Client: The target is a phage-associated protein from Neisseria, and the site combines strands, loops and a stretch of helix. Its sequence is: MSESAKHITGILIEFEDEATGVPSSFHSVTGLSFDYTYRYYTVTLGSWYNKAAFEKGRSPVGSVQLQLSEAPPRNVDVIDWVLQQVVSQQGGDNRFSGAELVYAE

The starting binder is an antibody Fv with these heavy and light chains: VH: EVQLVQSGAEVKKPGSSVKVSCKASGGSFSSLTLSWVRQAPGQGLEWMGGIIRLADKTNYAQKFQGRVTITADESTSTAYMELSSLRSEDTAVYYCARIQFGTGQSDSWGQGTLVTVSS VL: NFMLTQPHSVSESPGKTVTISCTRSSGSIGSSVIYWYQQRPGSAPTTVIYAGNQRPSGVPDRFSGSIDSSSNSASLTISGLKTEDEADYYCQSKDIITSIRVFGGGTKLTVL

Predicted structure:
Amino acid sequence: MSESAKHITGILIEFEDEATGVPSSFHSVTGLSFDYTYRYYTVTLGSWYNKAAFEKGRSPVGSVQLQLSEAPPRNVDVIDWVLQQVVSQQGGDNRFSGAELVYAE
Amino acid sequence: EVQLVQSGAEVKKPGSSVKVSCKASGGSFSSLTLSWVRQAPGQGLEWMGGIIRLADKTNYAQKFQGRVTITADESTSTAYMELSSLRSEDTAVYYCARIQFGTGQSDSWGQGTLVTVSS
Amino acid sequence: NFMLTQPHSVSESPGKTVTISCTRSSGSIGSSVIYWYQQRPGSAPTTVIYAGNQRPSGVPDRFSGSIDSSSNSASLTISGLKTEDEADYYCQSKDIITSIRVFGGGTKLTVL
Repeated sequence: MSESAKHITGILIEFEDEATGVPSSFHSVTGLSFDYTYRYYTVTLGSWYNKAAFEKGRSPVGSVQLQLSEAPPRNVDVIDWVLQQVVSQQGGDNRFSGAELVYAE
Repeated sequence: EVQLVQSGAEVKKPGSSVKVSCKASGGSFSSLTLSWVRQAPGQGLEWMGGIIRLADKTNYAQKFQGRVTITADESTSTAYMELSSLRSEDTAVYYCARIQFGTGQSDSWGQGTLVTVSS
Repeated sequence: NFMLTQPHSVSESPGKTVTISCTRSSGSIGSSVIYWYQQRPGSAPTTVIYAGNQRPSGVPDRFSGSIDSSSNSASLTISGLKTEDEADYYCQSKDIITSIRVFGGGTKLTVL
């Protein structure tokens, strides 16, 4: 089974919360909002100190919202698709662009 | 700022192996992501492979699969690239480069290691 | 497998603008994140653009990058050319799934 058959659990990027100074390195989807009437597609990413903190079920240390340019296709895993969009968007204010995807075991 | 210092130039015979070291300083080695890139004389850059420390993952360009091994030693903050079954076309300058975690850019480069393969 | 094709060389006069293309041979350029590197003779490369259009600290704003999905290409644009911009320039893709990287063939920029 290839790595691409496994689901994506989050993304890896290091940054510091602007309000608190708390570092984080692992980010995952904590909320999605798709308004098909007005075409607003929003993902909320929670941020954890690291992947281990996320795996232990600890609380996130921060969050950020991002706007997507389109809704997910009907025939895909929504979380996988959203996280791929987050890391692949270029040319905007997306600080997650180029971040590493993390796959489930 | 991360600084990368590579091992010195080497002259090798065809059929042998070379192991180039890349010592990192000035940053967290546990979160270090490195690429290995080579450049033959007068030629372009060629990505060989990389190591992502946080994901415990190595990956290799298909061209080098089976001949290249990339490893890391956390206790010495040193990464290694070993290329086996050397041939004359492997003559090149070999670079390690830090991939800045998050952006994916190669933001710090080692000084390069010339490997000359000649009979 | 795909290639990133760049022009072998480009030239332009000081003060002018040059654009260097990087065209992906198969698959969508949108499946990867694009980087640009400058390499002067005898030196290691340095990043001038990451994530398609972002500049590292210290890179002048006359360097810009763009992605054009319709031509399946990325572009590096250097405005207000200076003689110090004379160098080799490489695009690089990073696959968002595999993290495999591919360099373009490189472009020699001559500033006349």

Consultant: The site takes in target Leu12 to Glu14, helical Gln84, Val87 and Ser88, the loop around Gln90, and the strand from Glu100 to Tyr103. Numbering is sequential along each chain. All structures and effects here come from computation, with no experimental measurement.

Client: The first round puts leucine in place of light Gly52 and glutamine in place of light Asn53. What do the originals touch?

Consultant: In CDR-L2, the glycine backbone hydrogen-bonds to target Gln90, and the asparagine to the backbone of target Gly91. The variant is far inferior by the score to the parent, meaning the best design so far. No reliable pose emerges. Crowding is plausible, but neither mutation can be blamed separately.

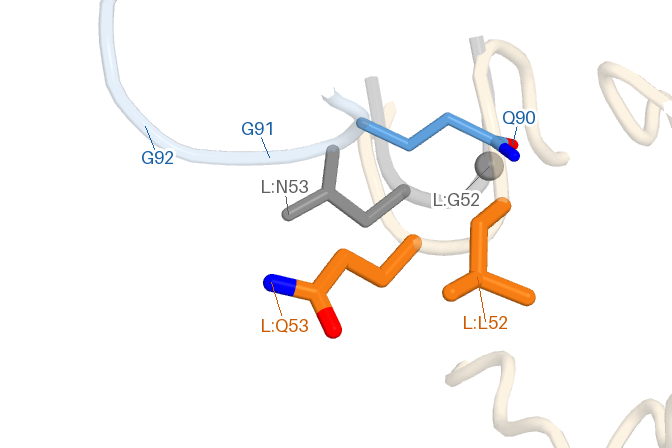
Light Leu52 and Gln53 replace glycine and asparagine near target Gln90 and Gly91, with old side chains gray, new ones orange and target residues blue. Each close-up shows one of several predicted models, with close polar atoms joined by dashes; only those that persist from model to model count as bonds in the text.

Client: What about tyrosine in place of light Ala51?

Consultant: The alanine grazes target Gln90, Gly91 and Ser97. Tyrosine is expected to hurt badly. The binder cannot be placed with confidence, perhaps because a rigid ring does not fit beside that loop.

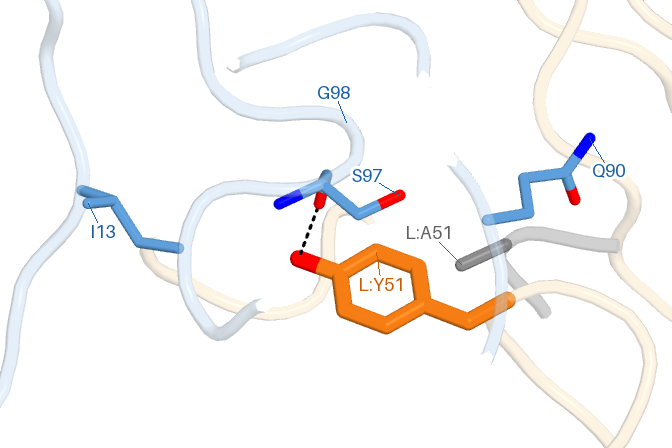
Tyrosine replaces light Ala51 near target Gln90 and Ser97.

Client: And serine in place of light Val33?

Consultant: This CDR-L1 valine rests against target Gln90 and Gly98. The variant is a much poorer predicted binder, with an uncertain pose. Small, polar serine probably cannot supply the same packing.

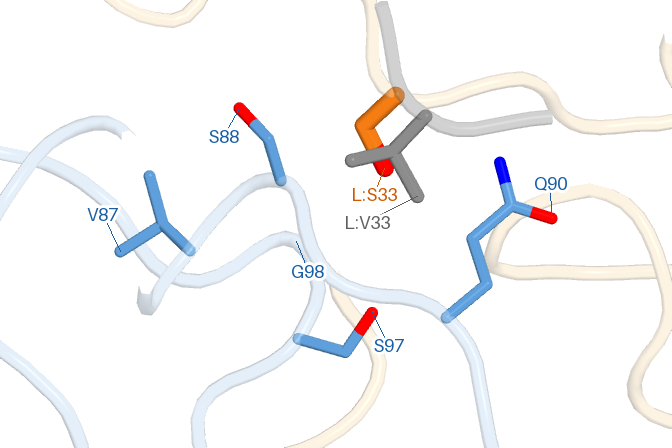
Serine replaces light Val33 near target Gln90 and Gly98.

Client: Next come methionine in place of heavy Phe101 and serine in place of heavy Gly102.

Consultant: In CDR-H3, the phenylalanine lies against target Leu12, Ile13 and Glu14, while the glycine brushes Ile13 and Ser97. The pair is predicted to stabilize the complex, and this becomes the parent. Heavy Met101 packs against target Glu14, and their backbones share a hydrogen bond; the serine only skims Ile13 and Glu14. That bond may explain the gain, though this round cannot divide the credit.

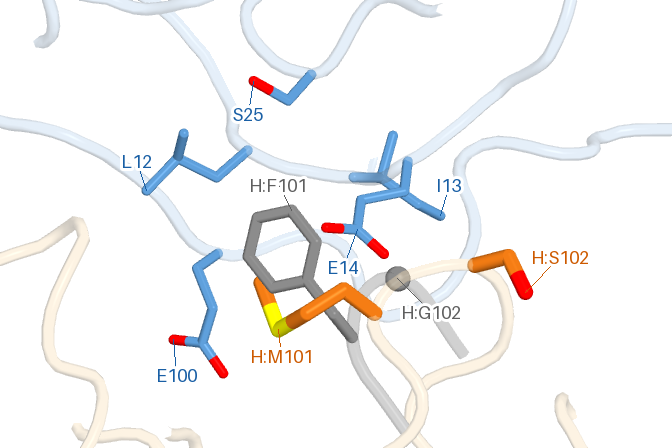
Heavy Met101 and Ser102 replace phenylalanine and glycine near target Leu12, Ile13 and Glu14.

Client: How about methionine in place of heavy Ala55, with asparagine in place of light Lys94?

Consultant: The alanine hardly reaches target Leu12. The lysine, in CDR-L3, forms a salt bridge with target Glu100 and a hydrogen bond to the Gly98 backbone. Together the mutations are expected to hurt greatly, and no dependable pose results. Losing the charge pair is one possible cause.

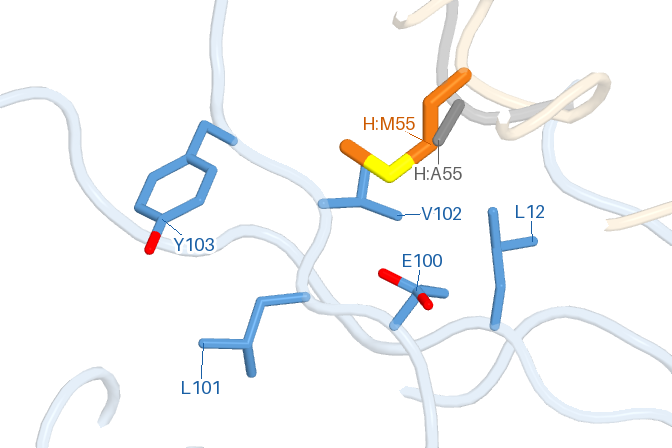
Methionine replaces heavy Ala55 near target Leu12 and Val102, overlaid on the parent's pose.

Client: What does aspartate in place of light Asn53 do?

Consultant: In this parent the asparagine sits against target Gly91. The score is essentially unchanged, so the parent stays. Aspartate keeps that contact, presumably through its similar shape.

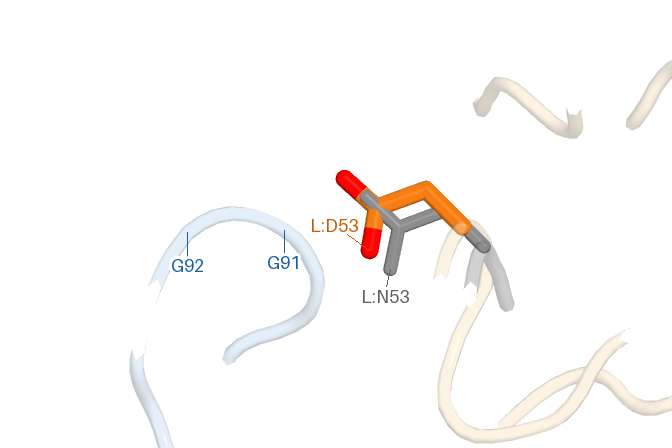
Aspartate replaces light Asn53 near target Gly91 and Gly92.

Client: And phenylalanine in place of light Ile96?

Consultant: This CDR-L3 isoleucine meets the target helix at Val87 and Ser88. The mutation is predicted to destabilize the complex severely. There is no trustworthy pose, but the ring may be too bulky for that surface.

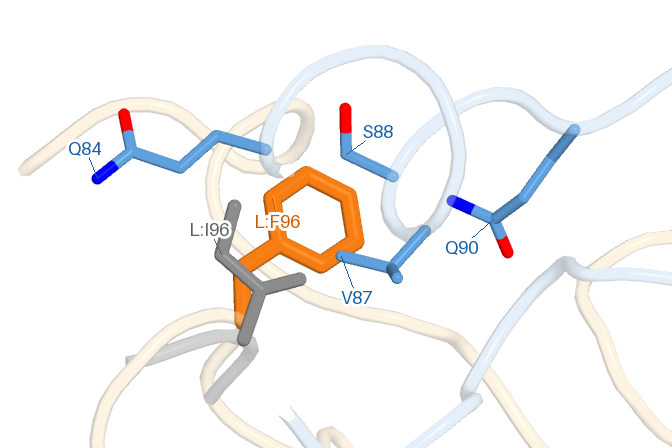
Phenylalanine replaces light Ile96 near target Val87 and Ser88, overlaid on the parent's pose.

Client: What about isoleucine in place of light Lys94, the partner of target Gly98 and Glu100?

Consultant: That gives a far poorer predicted binder, whose placement is unresolved. A hydrocarbon side chain can make neither the salt bridge nor the hydrogen bond, which likely accounts for the loss.

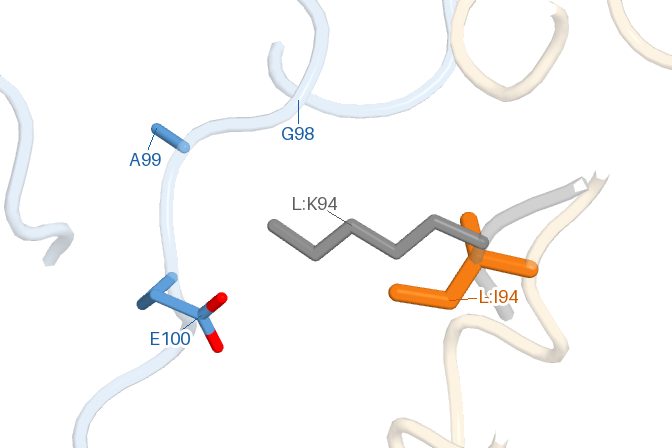
Isoleucine replaces light Lys94 near target Gly98 and Glu100, overlaid on the parent's pose.

Client: The next round has serine in place of heavy Lys57 and glutamate in place of light Ser99.

Consultant: Both originals engage target Glu100, the lysine by a salt bridge and the serine by a hydrogen bond. By the score, the variant is greatly inferior, and it lacks a convincing pose. Removing a positive charge while adding a negative one probably repels Glu100, though the two effects are not separated.

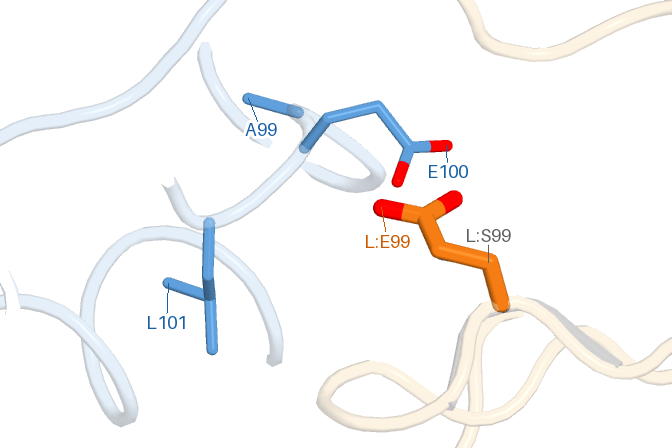
Glutamate replaces light Ser99 near target Glu100, overlaid on the parent's pose.

Client: And arginine in place of heavy Lys57, that same CDR-H2 partner of target Glu100?

Consultant: It is expected to help, and is carried forward. Arginine keeps the salt bridge and adds a hydrogen bond to the backbone of target Leu101, probably because its broad guanidinium group can reach both. Elsewhere, heavy Met101 gains contact with target Leu12, and the light Ile97 backbone bonds to target Tyr103.

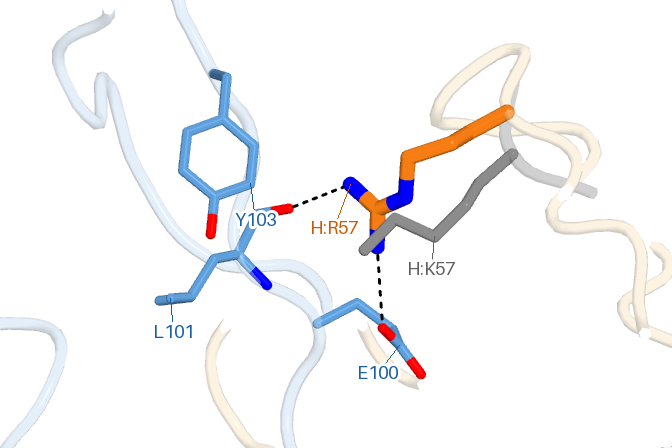
Arginine replaces heavy Lys57 near target Glu100 and Leu101.

Client: What happens with glycine back in place of heavy Ser102?

Consultant: The serine makes only glancing contact with target Ile13 and Glu14. The reversion is a poorer predicted binder. Glycine brushes target Ile13 and Ser97 to Ala99, and heavy Met101 loses its backbone bond to target Glu14. So serine appears to contribute, perhaps by making the loop less flexible.

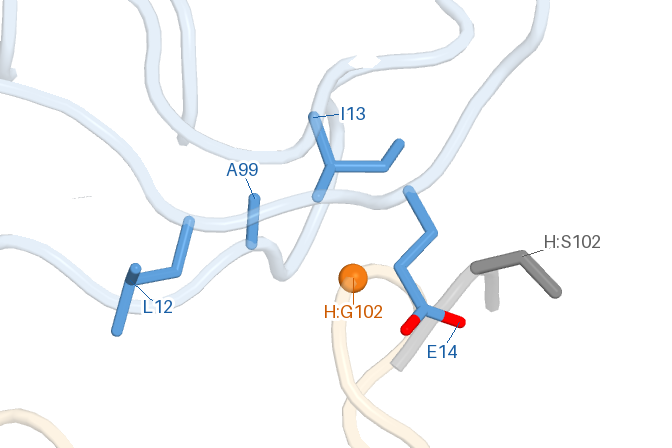
Glycine replaces heavy Ser102 near target Ile13 and Glu14.

Client: How does aspartate in place of light Asn53 fare on the current parent?

Consultant: Here the asparagine both touches target Gly91 and hydrogen-bonds to its backbone. The two designs score about level, and asparagine stays. Aspartate retains only the packing, suggesting that this bond matters little.

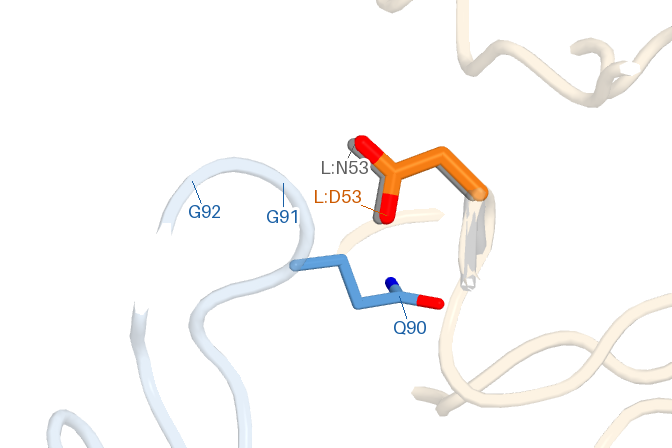
Aspartate replaces light Asn53 near target Gln90, Gly91 and Gly92.

Client: And asparagine in place of light Lys94, this time alone?

Consultant: The lysine still holds target Gly98 and Glu100. Its replacement is predicted to destabilize the complex. The binder adopts a different pose, with the asparagine touching and hydrogen-bonding to target Glu14. Lysine's reach and charge apparently help set the orientation.

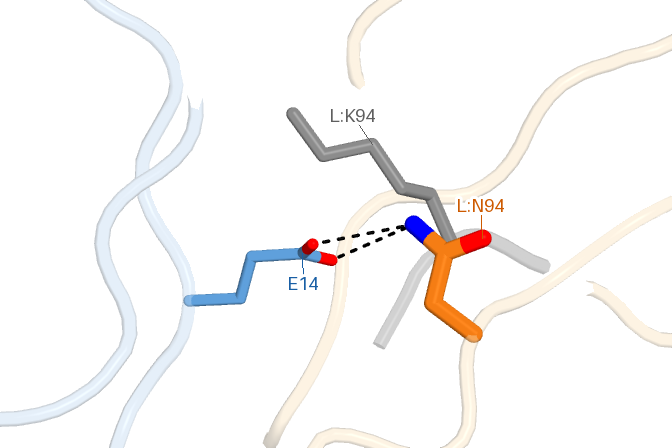
Asparagine replaces light Lys94 near target Glu14, with the parent overlaid on the new pose.

Client: What about phenylalanine in place of heavy Ser102, which skims target Ile13 and Glu14?

Consultant: It is expected to hurt substantially. The ring packs against target Ile13 and Phe15, but the backbone bond between heavy Met101 and target Glu14 disappears. Accommodating the ring may pull the loop out of position.

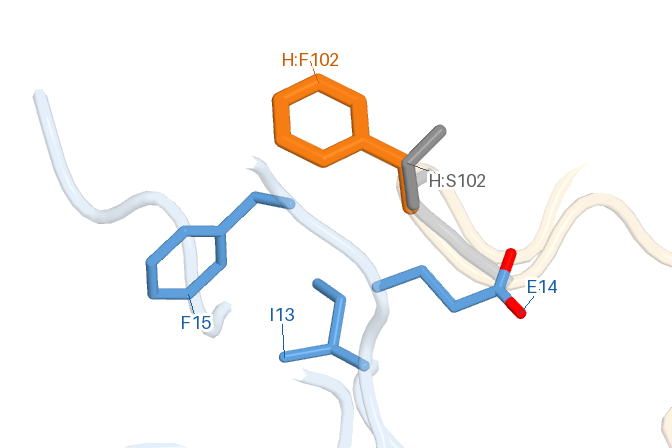
Phenylalanine replaces heavy Ser102 near target Ile13, Glu14 and Phe15.

Client: Next is leucine in place of heavy Ala55.

Consultant: This CDR-H2 alanine scarcely meets target Leu12. Leucine is superior by the score and joins the parent. It packs against target Leu12 and Val102, likely covering a hydrophobic patch that alanine is too short to fill. Light framework residue Ile67 also gains contact with target Gln90.

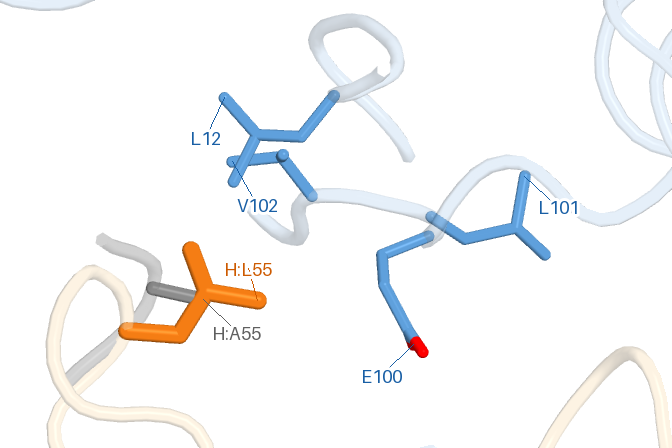
Leucine replaces heavy Ala55 near target Leu12 and Val102.

Client: And lysine in place of heavy Ser102, still just brushing target Ile13 and Glu14?

Consultant: Predicted binding is about the same, so serine remains. Lysine grazes the same residues, while light Ile67 loses its contact with target Gln90. A flexible polar side chain seems tolerable, perhaps because the neighbouring backbone bond survives.

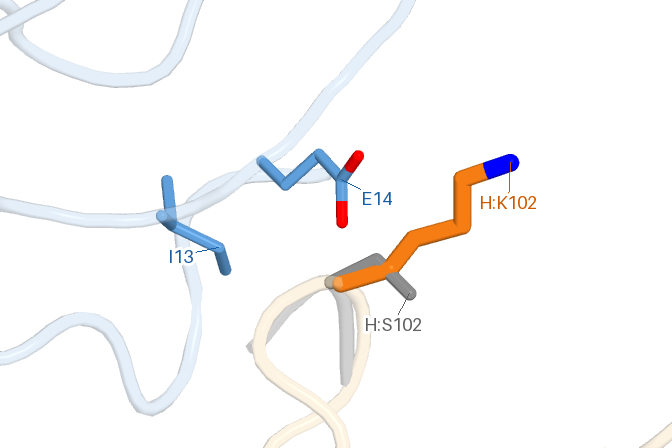
Lysine replaces heavy Ser102 near target Ile13 and Glu14.

Client: What of phenylalanine in place of heavy Met101, with proline in place of light Ile96?

Consultant: The methionine contacts target Ile13 and Glu14 and makes that backbone bond; the isoleucine covers target Gln84, Val87 and Ser88. This variant is inferior by the score. Phenylalanine packs only against Leu12, proline misses Gln84, and light Val33 loses target Gln90. Any of these losses could contribute.

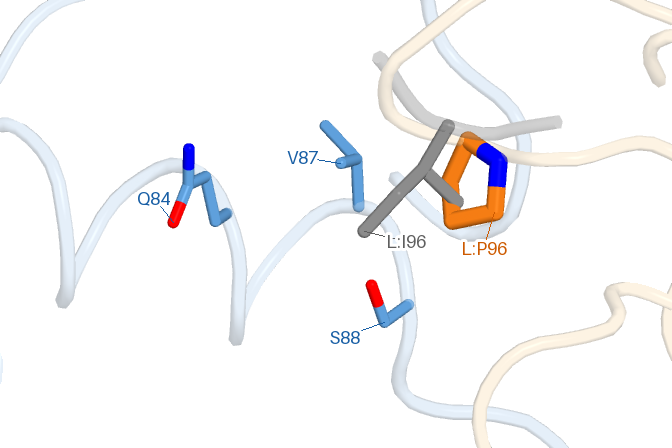
Proline replaces light Ile96 near target Gln84, Val87 and Ser88.

Client: And arginine in place of light Ala51, which lightly touches target Gln90, Gly91 and Ser97?

Consultant: The result is a poorer predicted binder. Arginine lies against target Arg95 and Ser97 and hydrogen-bonds to their backbones, but light Gln54 loses its bond to the target Gly92 backbone. As with tyrosine, extra bulk may disturb the fit of CDR-L2.

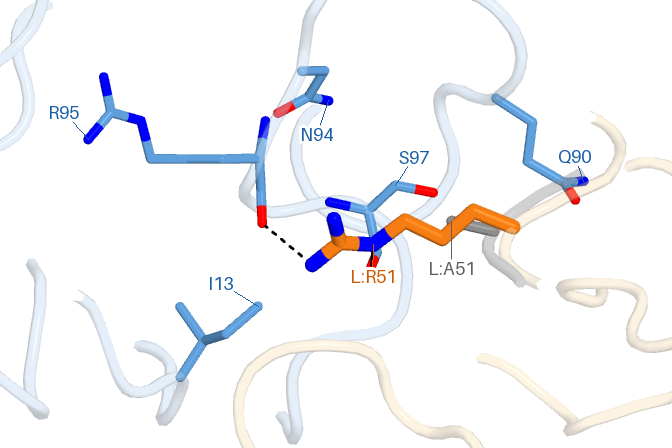
Arginine replaces light Ala51 near target Arg95 and Ser97.

Client: Which design ranks highest overall?

Consultant: The one with heavy Leu55, Arg57, Met101 and Ser102 and an unchanged light chain. It is a far better predicted binder than the start, although confidence in its interface is moderate. Its sequence is: VH: EVQLVQSGAEVKKPGSSVKVSCKASGGSFSSLTLSWVRQAPGQGLEWMGGIIRLLDRTNYAQKFQGRVTITADESTSTAYMELSSLRSEDTAVYYCARIQMSTGQSDSWGQGTLVTVSS VL: NFMLTQPHSVSESPGKTVTISCTRSSGSIGSSVIYWYQQRPGSAPTTVIYAGNQRPSGVPDRFSGSIDSSSNSASLTISGLKTEDEADYYCQSKDIITSIRVFGGGTKLTVL

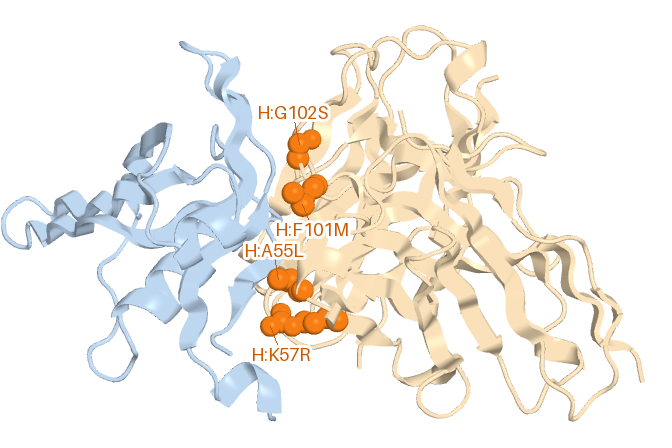
The whole final complex shows the target in pale blue, the binder in pale orange and side chains differing from the start as orange spheres.

Client: So what does this target want from a binder?

Consultant: The predictions favor long, positive side chains around target Glu100: light Lys94 for the salt bridge, and heavy Arg57, which in the final model keeps its bond to the target Leu101 backbone but not its own bridge. They favor aliphatic packing, with heavy Leu55 on target Leu12 and Val102, light Ile96 on the helix, and light Val33 on target Gln90 and Gly98. Heavy Met101 should keep its backbone bond to target Glu14, with serine or lysine at heavy 102.

They disfavor glycine or phenylalanine at heavy 102, bulk at light 51 and possibly 52, serine at light 33, phenylalanine at light 96, and loss of the charge at light 94. New contacts are not expected to help when they displace those that seat the loops.